User: The surface in question is a helix and a neighbouring strand edge on a heme-binding protein from Acetobacteraceae, possibly a single domain of it. How does this 73-residue minibinder cover it?

Target: MNGQMISYLWGFLENLLKEHQASSCLEILDSVGQRLLFLTCGDILPVSLSLSGRKAYTSYVFRMPSDSVIAGLSNFGHVSLLDAPYCFLPGGDIYQPGSSSPPSLFIGLSTNRPDKDKVFVKDLVSGLADVSSDSTKGSSRNDK

Starting binder: MRDRFDLETTFRDGQARIRAVLTTVDEDGEATTWRLEFENVPEEQADEIEAALRDIADRKGIEINRETRREPA

Structure prediction before any mutation:
């Protein structure tokens, strides 16, 4: 986690609040599932404090977006995992620093706009990749 | 109420824990609060993280209230 990534994440949550009226709770786990960063912006719902961590942990354990896990489990009949310390709502995702490496960060984003958490976390991760690949400039305004 | 940026860094066993709270108050008196925690940072990375936080504070024109502690192993 470098200074450019920190500045990006801070600005991203600020933009969520200003442009989408979305107070945010962000948790990032490292490659071994330990909390690396906890960052909030705005007036945080108490439930978001719990869900952000669970979403990040879910993406860590299953190595996929938190909302992609249920379809995989149902296909294999592993429903017994649904009650563990997971959250299968949108907002959990993974970050890979490059094409040659496994995921190195596991992300949980929870906002007071839960119907947008999927779009928000996908945009967050996309911007991390851009900041990492272009360290001198041009944080991407690539936002869709 | 006034803008305030508090930063606490604690070093122990070659690791750093960095905690920051920023409160900004707009023209209407509405406060916005950021909370940040790093818990498992290699000590050699702490300066870079604090520099990024200081840059954020500088852009907002806010002076950091900084505390640094070094705990024995």
């Amino acid at each position: 986690m470098n200074g450019q990534m920190i500045s990006y994440l801070w600005g991203f949550l600020e933009n969520l609040l200003k442009e989408h009226q979305a107070s945010s709770c962000l948790e990032i786990l490292d490659s071994v599932g330990q909390r690396l960063l906890f960052l909030t912006c705005g007036d945080i719902l108490p439930v978001s404090l719990s869900l952000s961590g669970r979403k990040a942990y879910t993406s860590y354990v299953f190595r996929m977006p938190s909302d992609s896990v249920i379809a995989g489990l149902s296909n294999f009949g592993h429903v017994s995992l649904l009650d563990a310390p997971y959250c299968f709502l949108p907002g959990g995702d993974i970050y890979q620093p490059g094409s040659s490496s496994p995921p190195s960060l596991f992300i949980g984003l929870s906002t007071n706009r839960p119907d947008k958490d999927k779009v928000f976390v996908k945009d967050l991760v996309s911007g991390l990749a851009d900041v990492s690949s272009d360290s001198t400039k041009g944080s991407s305004r690539n936002d869709k | 109420m006034r803008d305030r940026f508090d930063l606490e860094t604690t070093f122990r066993d070659g690791q750093a824990r960095i905690r920051a709270v920023l409160t900004t108050v707009d023209e209407d008196g509405e406060a916005t609060t950021w909370r940040l925690e790093f818990e498992n940072v290699p000590e050699e990375q702490a300066d870079e993280i604090e520099a990024a936080l200081r840059d954020i504070a500088d852009r907002k024109g806010i002076e950091i209230n900084r505390e640094t502690r070094r705990e024995p192993a």

Advisor: The binder's third strand pairs with the target's backbone from Leu36 to Gly42, while its helix lies against the target's N-terminal helix, around Ile6, Trp10 and Glu14. All structures here, and all gains or losses in binding, are computed rather than measured.

User: The first trial is Phe38→Tyr/Lys60→Tyr. Binder Phe38 packs against target Met1, Ile6, Leu36 and Leu37, and binder Lys60 forms a salt bridge with target Glu14. Is this version a better binder?

Advisor: Yes, it is predicted to be better, and becomes the parent sequence. Tyr38 keeps the packing and adds a hydrogen bond to the target's Met1 backbone, while Tyr60 hydrogen-bonds to Glu14. Anchoring the target's N-terminus may help, though the substitutions share the credit.

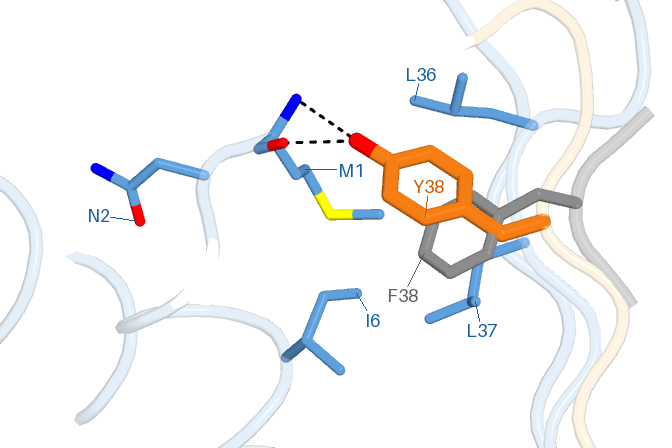
Phe38→Tyr near target Met1, Ile6, Leu36 and Leu37, with the old side chain gray, the new one orange and target residues blue. Throughout, dashed lines are the polar contacts of just the one model drawn; the text counts only contacts that most of the models share.

User: What is your verdict on Glu37→Ala/Ile56→Glu? Glu37 pairs with target Arg35 and rests on target Phe38; Ile56 touches target Trp10.

Advisor: A predicted hindrance. Ala37 keeps only its backbone bonding. Glu56 still meets Trp10 and reaches target Arg141, but that salt bridge probably cannot repay the lost contacts and a charge beside the aromatic ring.

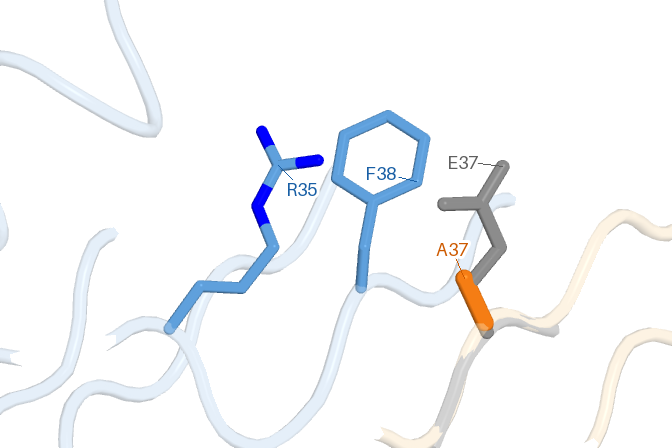
Glu37→Ala with target Arg35 and Phe38.

User: With Phe5→Tyr/Leu22→Ile, would the binder hold more firmly? Phe5 grazes target Trp10, and Leu22 packs against it.

Advisor: No, less firmly in the prediction. Ile22 still touches Trp10, but Tyr5 has no steady contact and binder Leu53 loses the ring, suggesting that its surroundings are sensitive to shape.

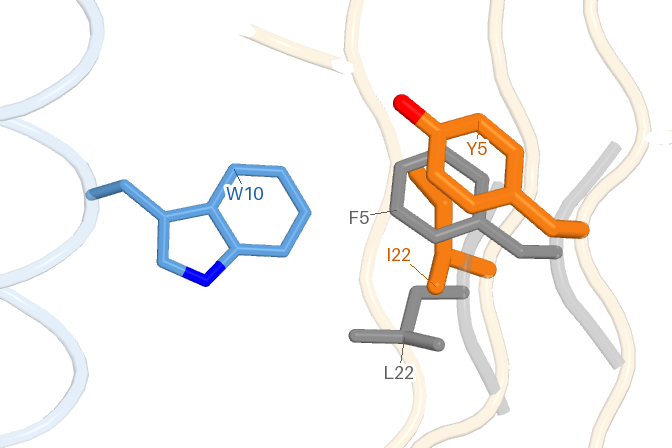
Phe5→Tyr/Leu22→Ile around target Trp10.

User: Is Tyr38→Trp/Ile49→Leu worth keeping? Tyr38 bonds to target Met1 amid hydrophobic packing, and Ile49 touches target Asn2 and Ile6.

Advisor: No, predicted binding declines. Trp38 loses the hydrogen bond and target Leu36, while Leu49 loses Ile6. The larger ring may fit this corner poorly.

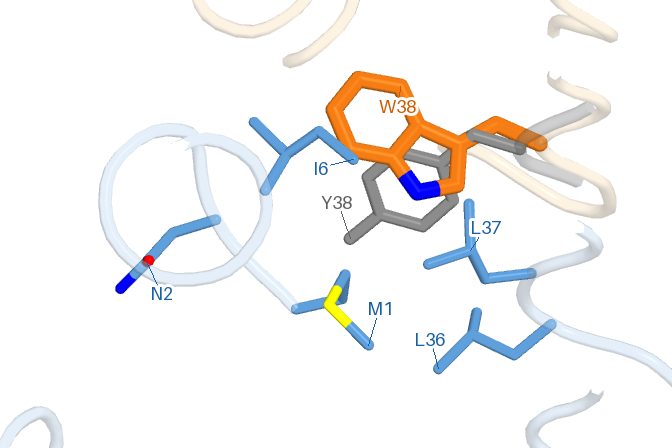
Tyr38→Trp with target Met1, Ile6, Leu36 and Leu37.

User: Does Phe5→Met/Ala52→Lys make a better binder? Phe5 brushes target Trp10, and Ala52 sits against target Gly3.

Advisor: No, a poorer one is predicted. Met5 finds no lasting contact, Lys52 still touches only Gly3, and binder Leu53 again loses Trp10. A long, charged side chain may be awkward where the helices meet.

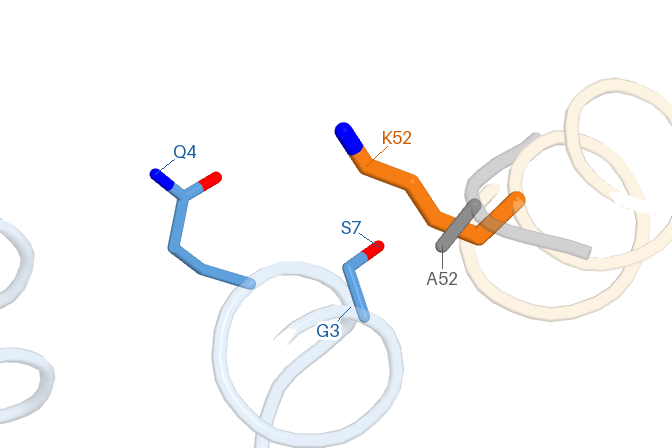
Ala52→Lys with target Gly3, Gln4 and Ser7.

User: Is Glu37→Met/Leu53→Ala a help or a hindrance? Glu37 makes the salt bridge to target Arg35, and Leu53 packs on target Trp10.

Advisor: A large hindrance, as modelled. Met37 lies against target Arg35 and Phe38 but cannot pair charges, and Ala53 no longer reaches Trp10. Weakening both sites together probably explains the size of the loss.

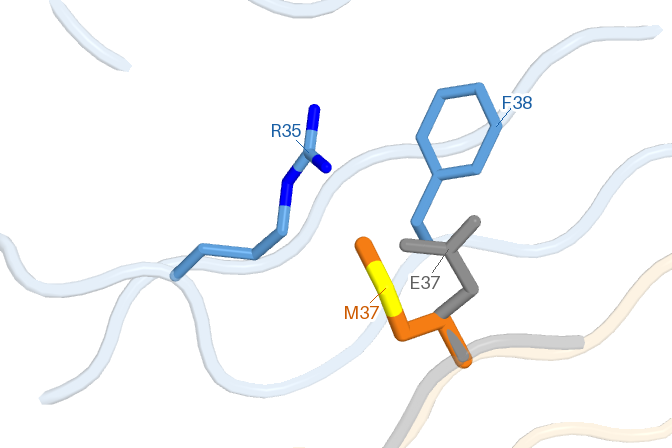
Glu37→Met with target Arg35 and Phe38.

User: Would Leu36→Met/Gln45→Ser tighten the hold? Binder Leu36 contacts target Trp10, Leu37 and Leu39, and Gln45 bonds to the target's Met1 backbone.

Advisor: No, the predicted hold is about as firm, so the parent sequence stays. Met36 keeps the same partners, as a flexible hydrophobic residue can. Ser45 loses the bond, which seems dispensable here.

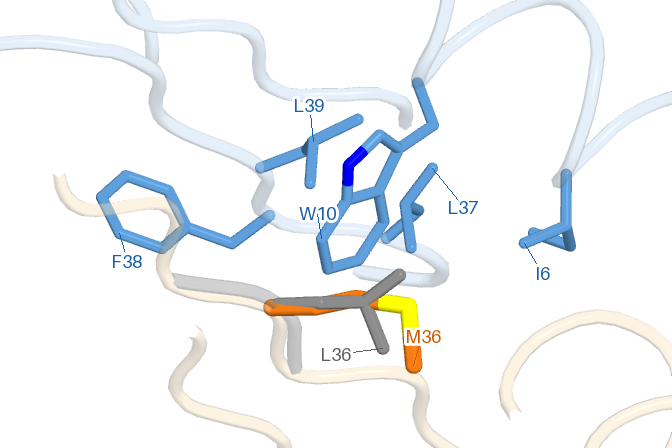
Leu36→Met with target Trp10, Leu37 and Leu39.

User: Would Arg35→Met/Tyr60→Met be worth adopting? Binder Arg35 bonds through its backbone to target Thr40, and Tyr60 bonds to target Glu14.

Advisor: Not especially; computed binding barely changes. Met35 keeps the backbone bonds and adds packing on target Phe38. Met60 only grazes Trp10 and Glu14, but binder Arg59 now pairs with Glu14, perhaps compensating.

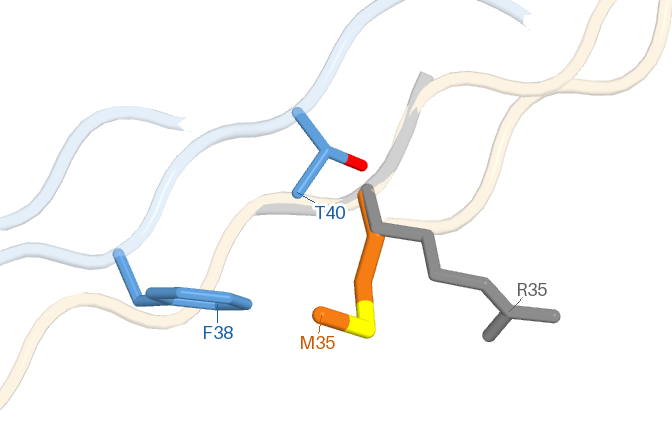
Arg35→Met with target Phe38 and Thr40.

User: Is Trp34→Met/Ile56→Leu better than the parent sequence? Trp34 covers target Trp10, Glu14 and Cys41, and Ile56 touches Trp10.

Advisor: No, they are predicted to be on par. Both replacements keep those partners, and binder Phe5 settles onto Trp10. Position 34 apparently does not need a large ring.

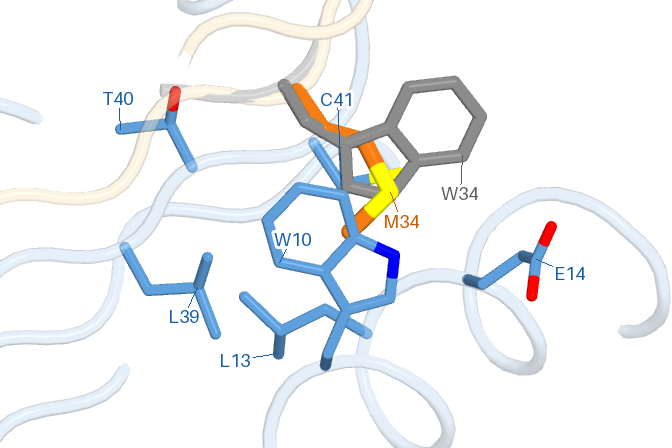
Trp34→Met with target Trp10, Glu14 and Cys41.

User: How do you judge Leu22→Lys/Trp34→Tyr? Both original residues touch target Trp10, with Trp34 also reaching Glu14 and Cys41.

Advisor: A hindrance, by prediction. The same partners remain, so contacts alone do not explain it. Partly burying lysine's charge beside Trp10 is one possible cost.

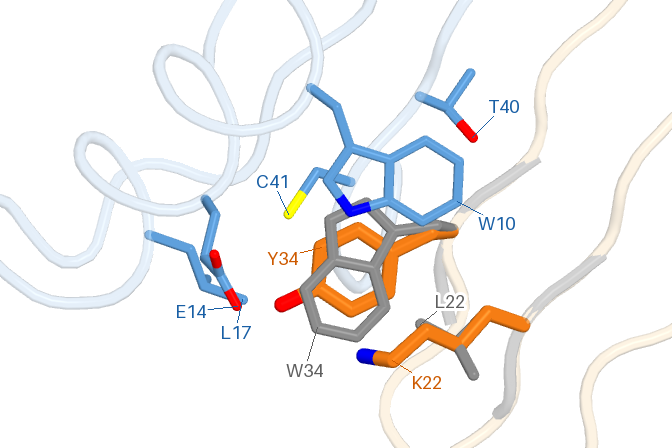
Leu22→Lys/Trp34→Tyr with target Trp10, Glu14 and Cys41.

User: Would Arg35→Glu/Ile56→Trp give a firmer grip? Binder Arg35 pairs its backbone with target Thr40, and Ile56 lies on target Trp10.

Advisor: No, the predicted grip is far weaker. Glu35 keeps the backbone bonds, and Trp56 touches target Gly11 as well as Trp10. No lost contact accounts for it; crowding at 56 or the charge reversal at 35 might.

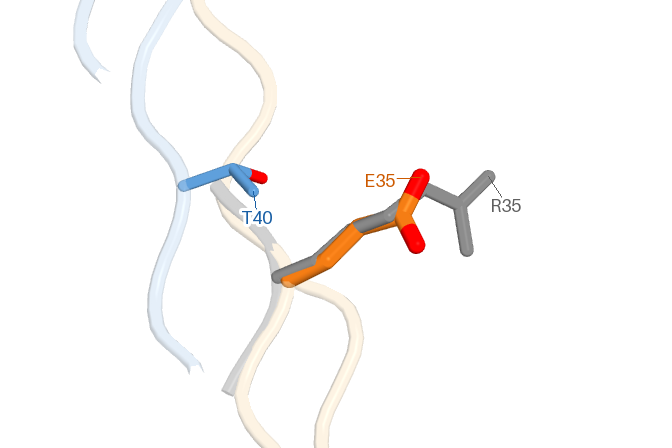
Arg35→Glu with target Thr40.

User: Should Trp34→Ile/Ala52→Val be kept? Trp34 meets target Trp10, Glu14 and Cys41, and Ala52 meets target Gly3.

Advisor: Yes, predicted binding improves, making this the parent sequence. Ile34 retains all those partners, and Val52 adds target Ser7. Binder Phe5 packs on Trp10, and binder Arg59 pairs with Glu14. Isoleucine suits a strand and valine may fill space between the helices, but neither is tested alone.

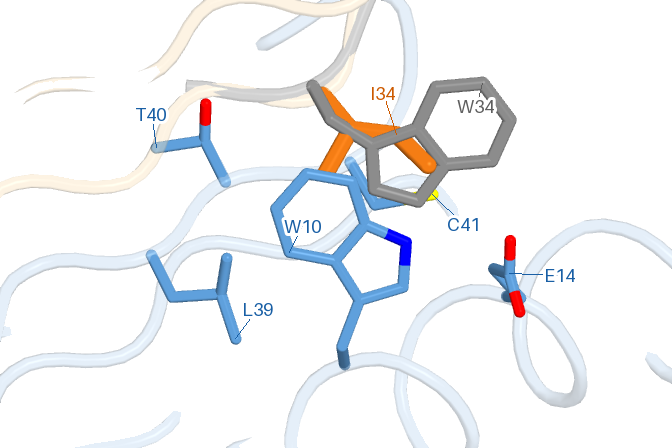
Trp34→Ile with target Trp10, Glu14 and Cys41.

User: Is the Leu22→Arg/Leu36→Tyr version a better binder? Both leucines touch target Trp10, and binder Leu36 also meets target Leu37 and Leu39.

Advisor: No, it is predicted to be far poorer. The model cannot place it reliably, so its contacts are unknown. Added charge and bulk plausibly disrupt the hydrophobic centre.

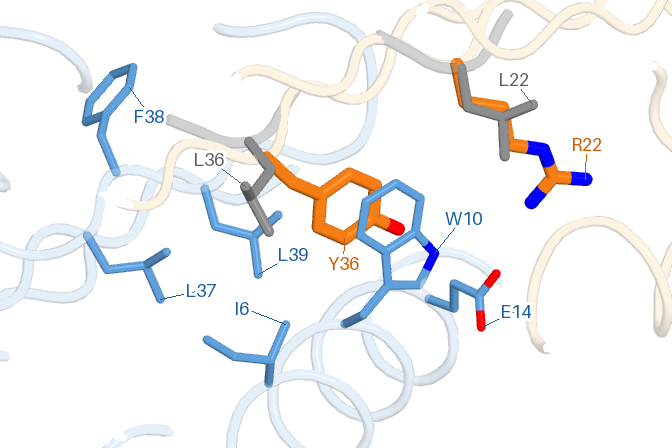
Leu22→Arg/Leu36→Tyr laid onto the parent sequence's pose, with target Trp10, Leu37 and Leu39.

User: Does Glu37→Asp/Tyr38→Phe help, hinder or neither? Glu37 engages target Arg35 and Phe38, and Tyr38 bonds to target Met1.

Advisor: It is predicted to hinder. The shorter Asp37 loses both side-chain contacts, although binder Glu39 takes up target Arg35. Binder Phe38 keeps its packing but lacks the hydroxyl for Met1. Either loss could matter.

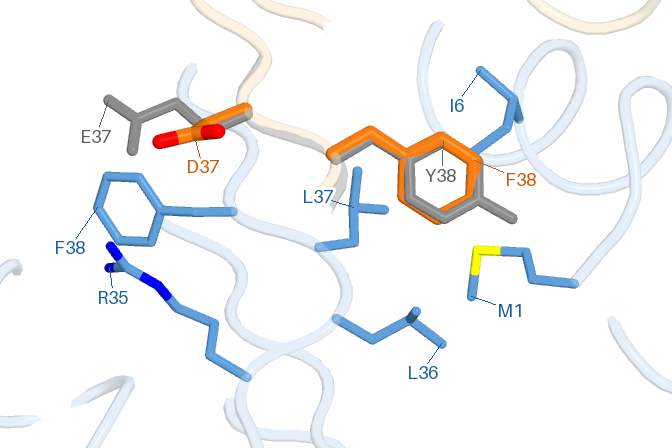
Glu37→Asp/Tyr38→Phe with target Met1, Ile6, Arg35 and Phe38.

User: Would the binder hold tighter with Arg35→Asp/Tyr38→Phe? Binder Arg35 pairs with the target's Thr40 backbone, and Tyr38 bonds to Met1.

Advisor: No, a looser hold is expected. Asp35 preserves the strand pairing, but the Met1 bond disappears, and binder Glu37 loses its salt bridge and packing. An extra acid nearby may unsettle Glu37.

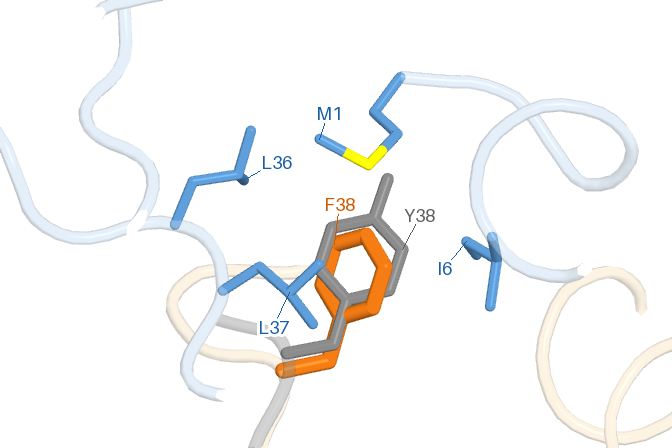
Tyr38→Phe with target Met1, Ile6, Leu36 and Leu37.

User: Is Gln45→Arg/Tyr60→Lys worth taking forward? Gln45 bonds to target Met1, and Tyr60 bonds to and packs on target Glu14.

Advisor: Not especially; predicted binding hardly moves. Arg45 keeps the bond and packs on target Met1 and Asn2. Lys60 pairs with Glu14 while binder Arg59 lets go, which looks like an even exchange.

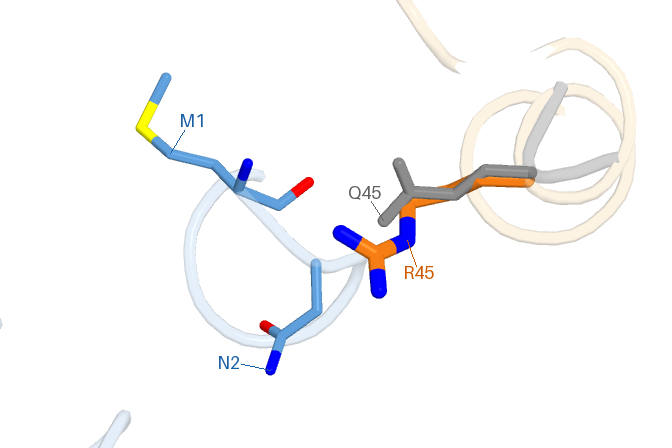
Gln45→Arg with target Met1 and Asn2.

User: Does Glu48→Asn/Ile49→Leu beat the parent sequence? Glu48 packs on target Gly3 and bonds to its backbone, while Ile49 only skims the target's N-terminus.

Advisor: No, it is predicted to be poorer. Leu49 packs on target Ile6, but Asn48 loses Gly3 and binder Gln45 loses Met1. Glutamate's reach and charge probably suit the exposed backbone amides at the start of the target's helix.

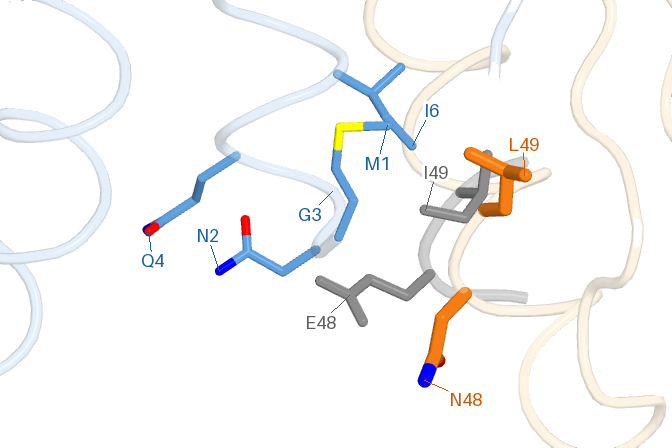
Glu48→Asn/Ile49→Leu with target Met1, Asn2, Gly3 and Ile6.

User: Which design comes out best overall?

Advisor: The one carrying Trp34→Ile/Phe38→Tyr/Ala52→Val/Lys60→Tyr. It is predicted to bind far better than the start, with a confidently modelled interface.

Final binder: MRDRFDLETTFRDGQARIRAVLTTVDEDGEATTIRLEYENVPEEQADEIEAVLRDIADRYGIEINRETRREPA

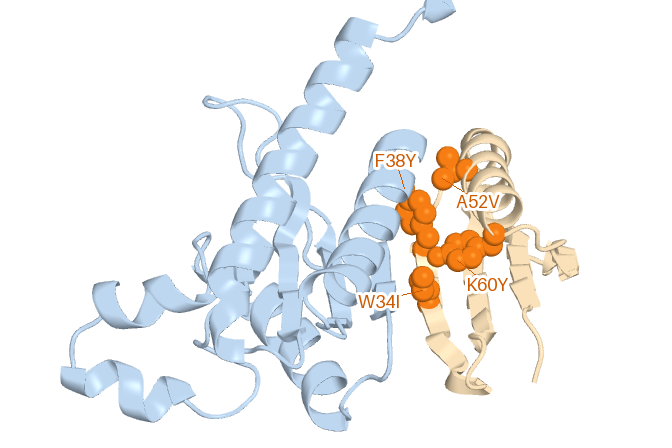
The final complex, with the target pale blue, the binder pale orange and side chains that differ from the start as orange spheres.

User: What does this target want from a binder?

Advisor: The predictions favor a strand that pairs with the target's edge through binder positions 33, 35, 37 and 39, beside a hydrophobic cradle for target Trp10. That cradle uses binder Phe5, Leu22 and Leu53, with medium-sized nonpolar side chains at 34, 36 and 56.

Around it, they favor tyrosine at 38 for target Met1, glutamate at 37 for target Arg35, glutamate at 48 for target Gly3, and a compact valine at 52. Binder positions 45 and 60 appear tolerant, with target Glu14 served from either 59 or 60.

They disfavor charges at 22, 52 or 56, acids at 35, bulkier rings at 36, 38 or 56, and shorter side chains at 37, 48 or 53. Since every trial pairs substitutions, each of these preferences remains an inference.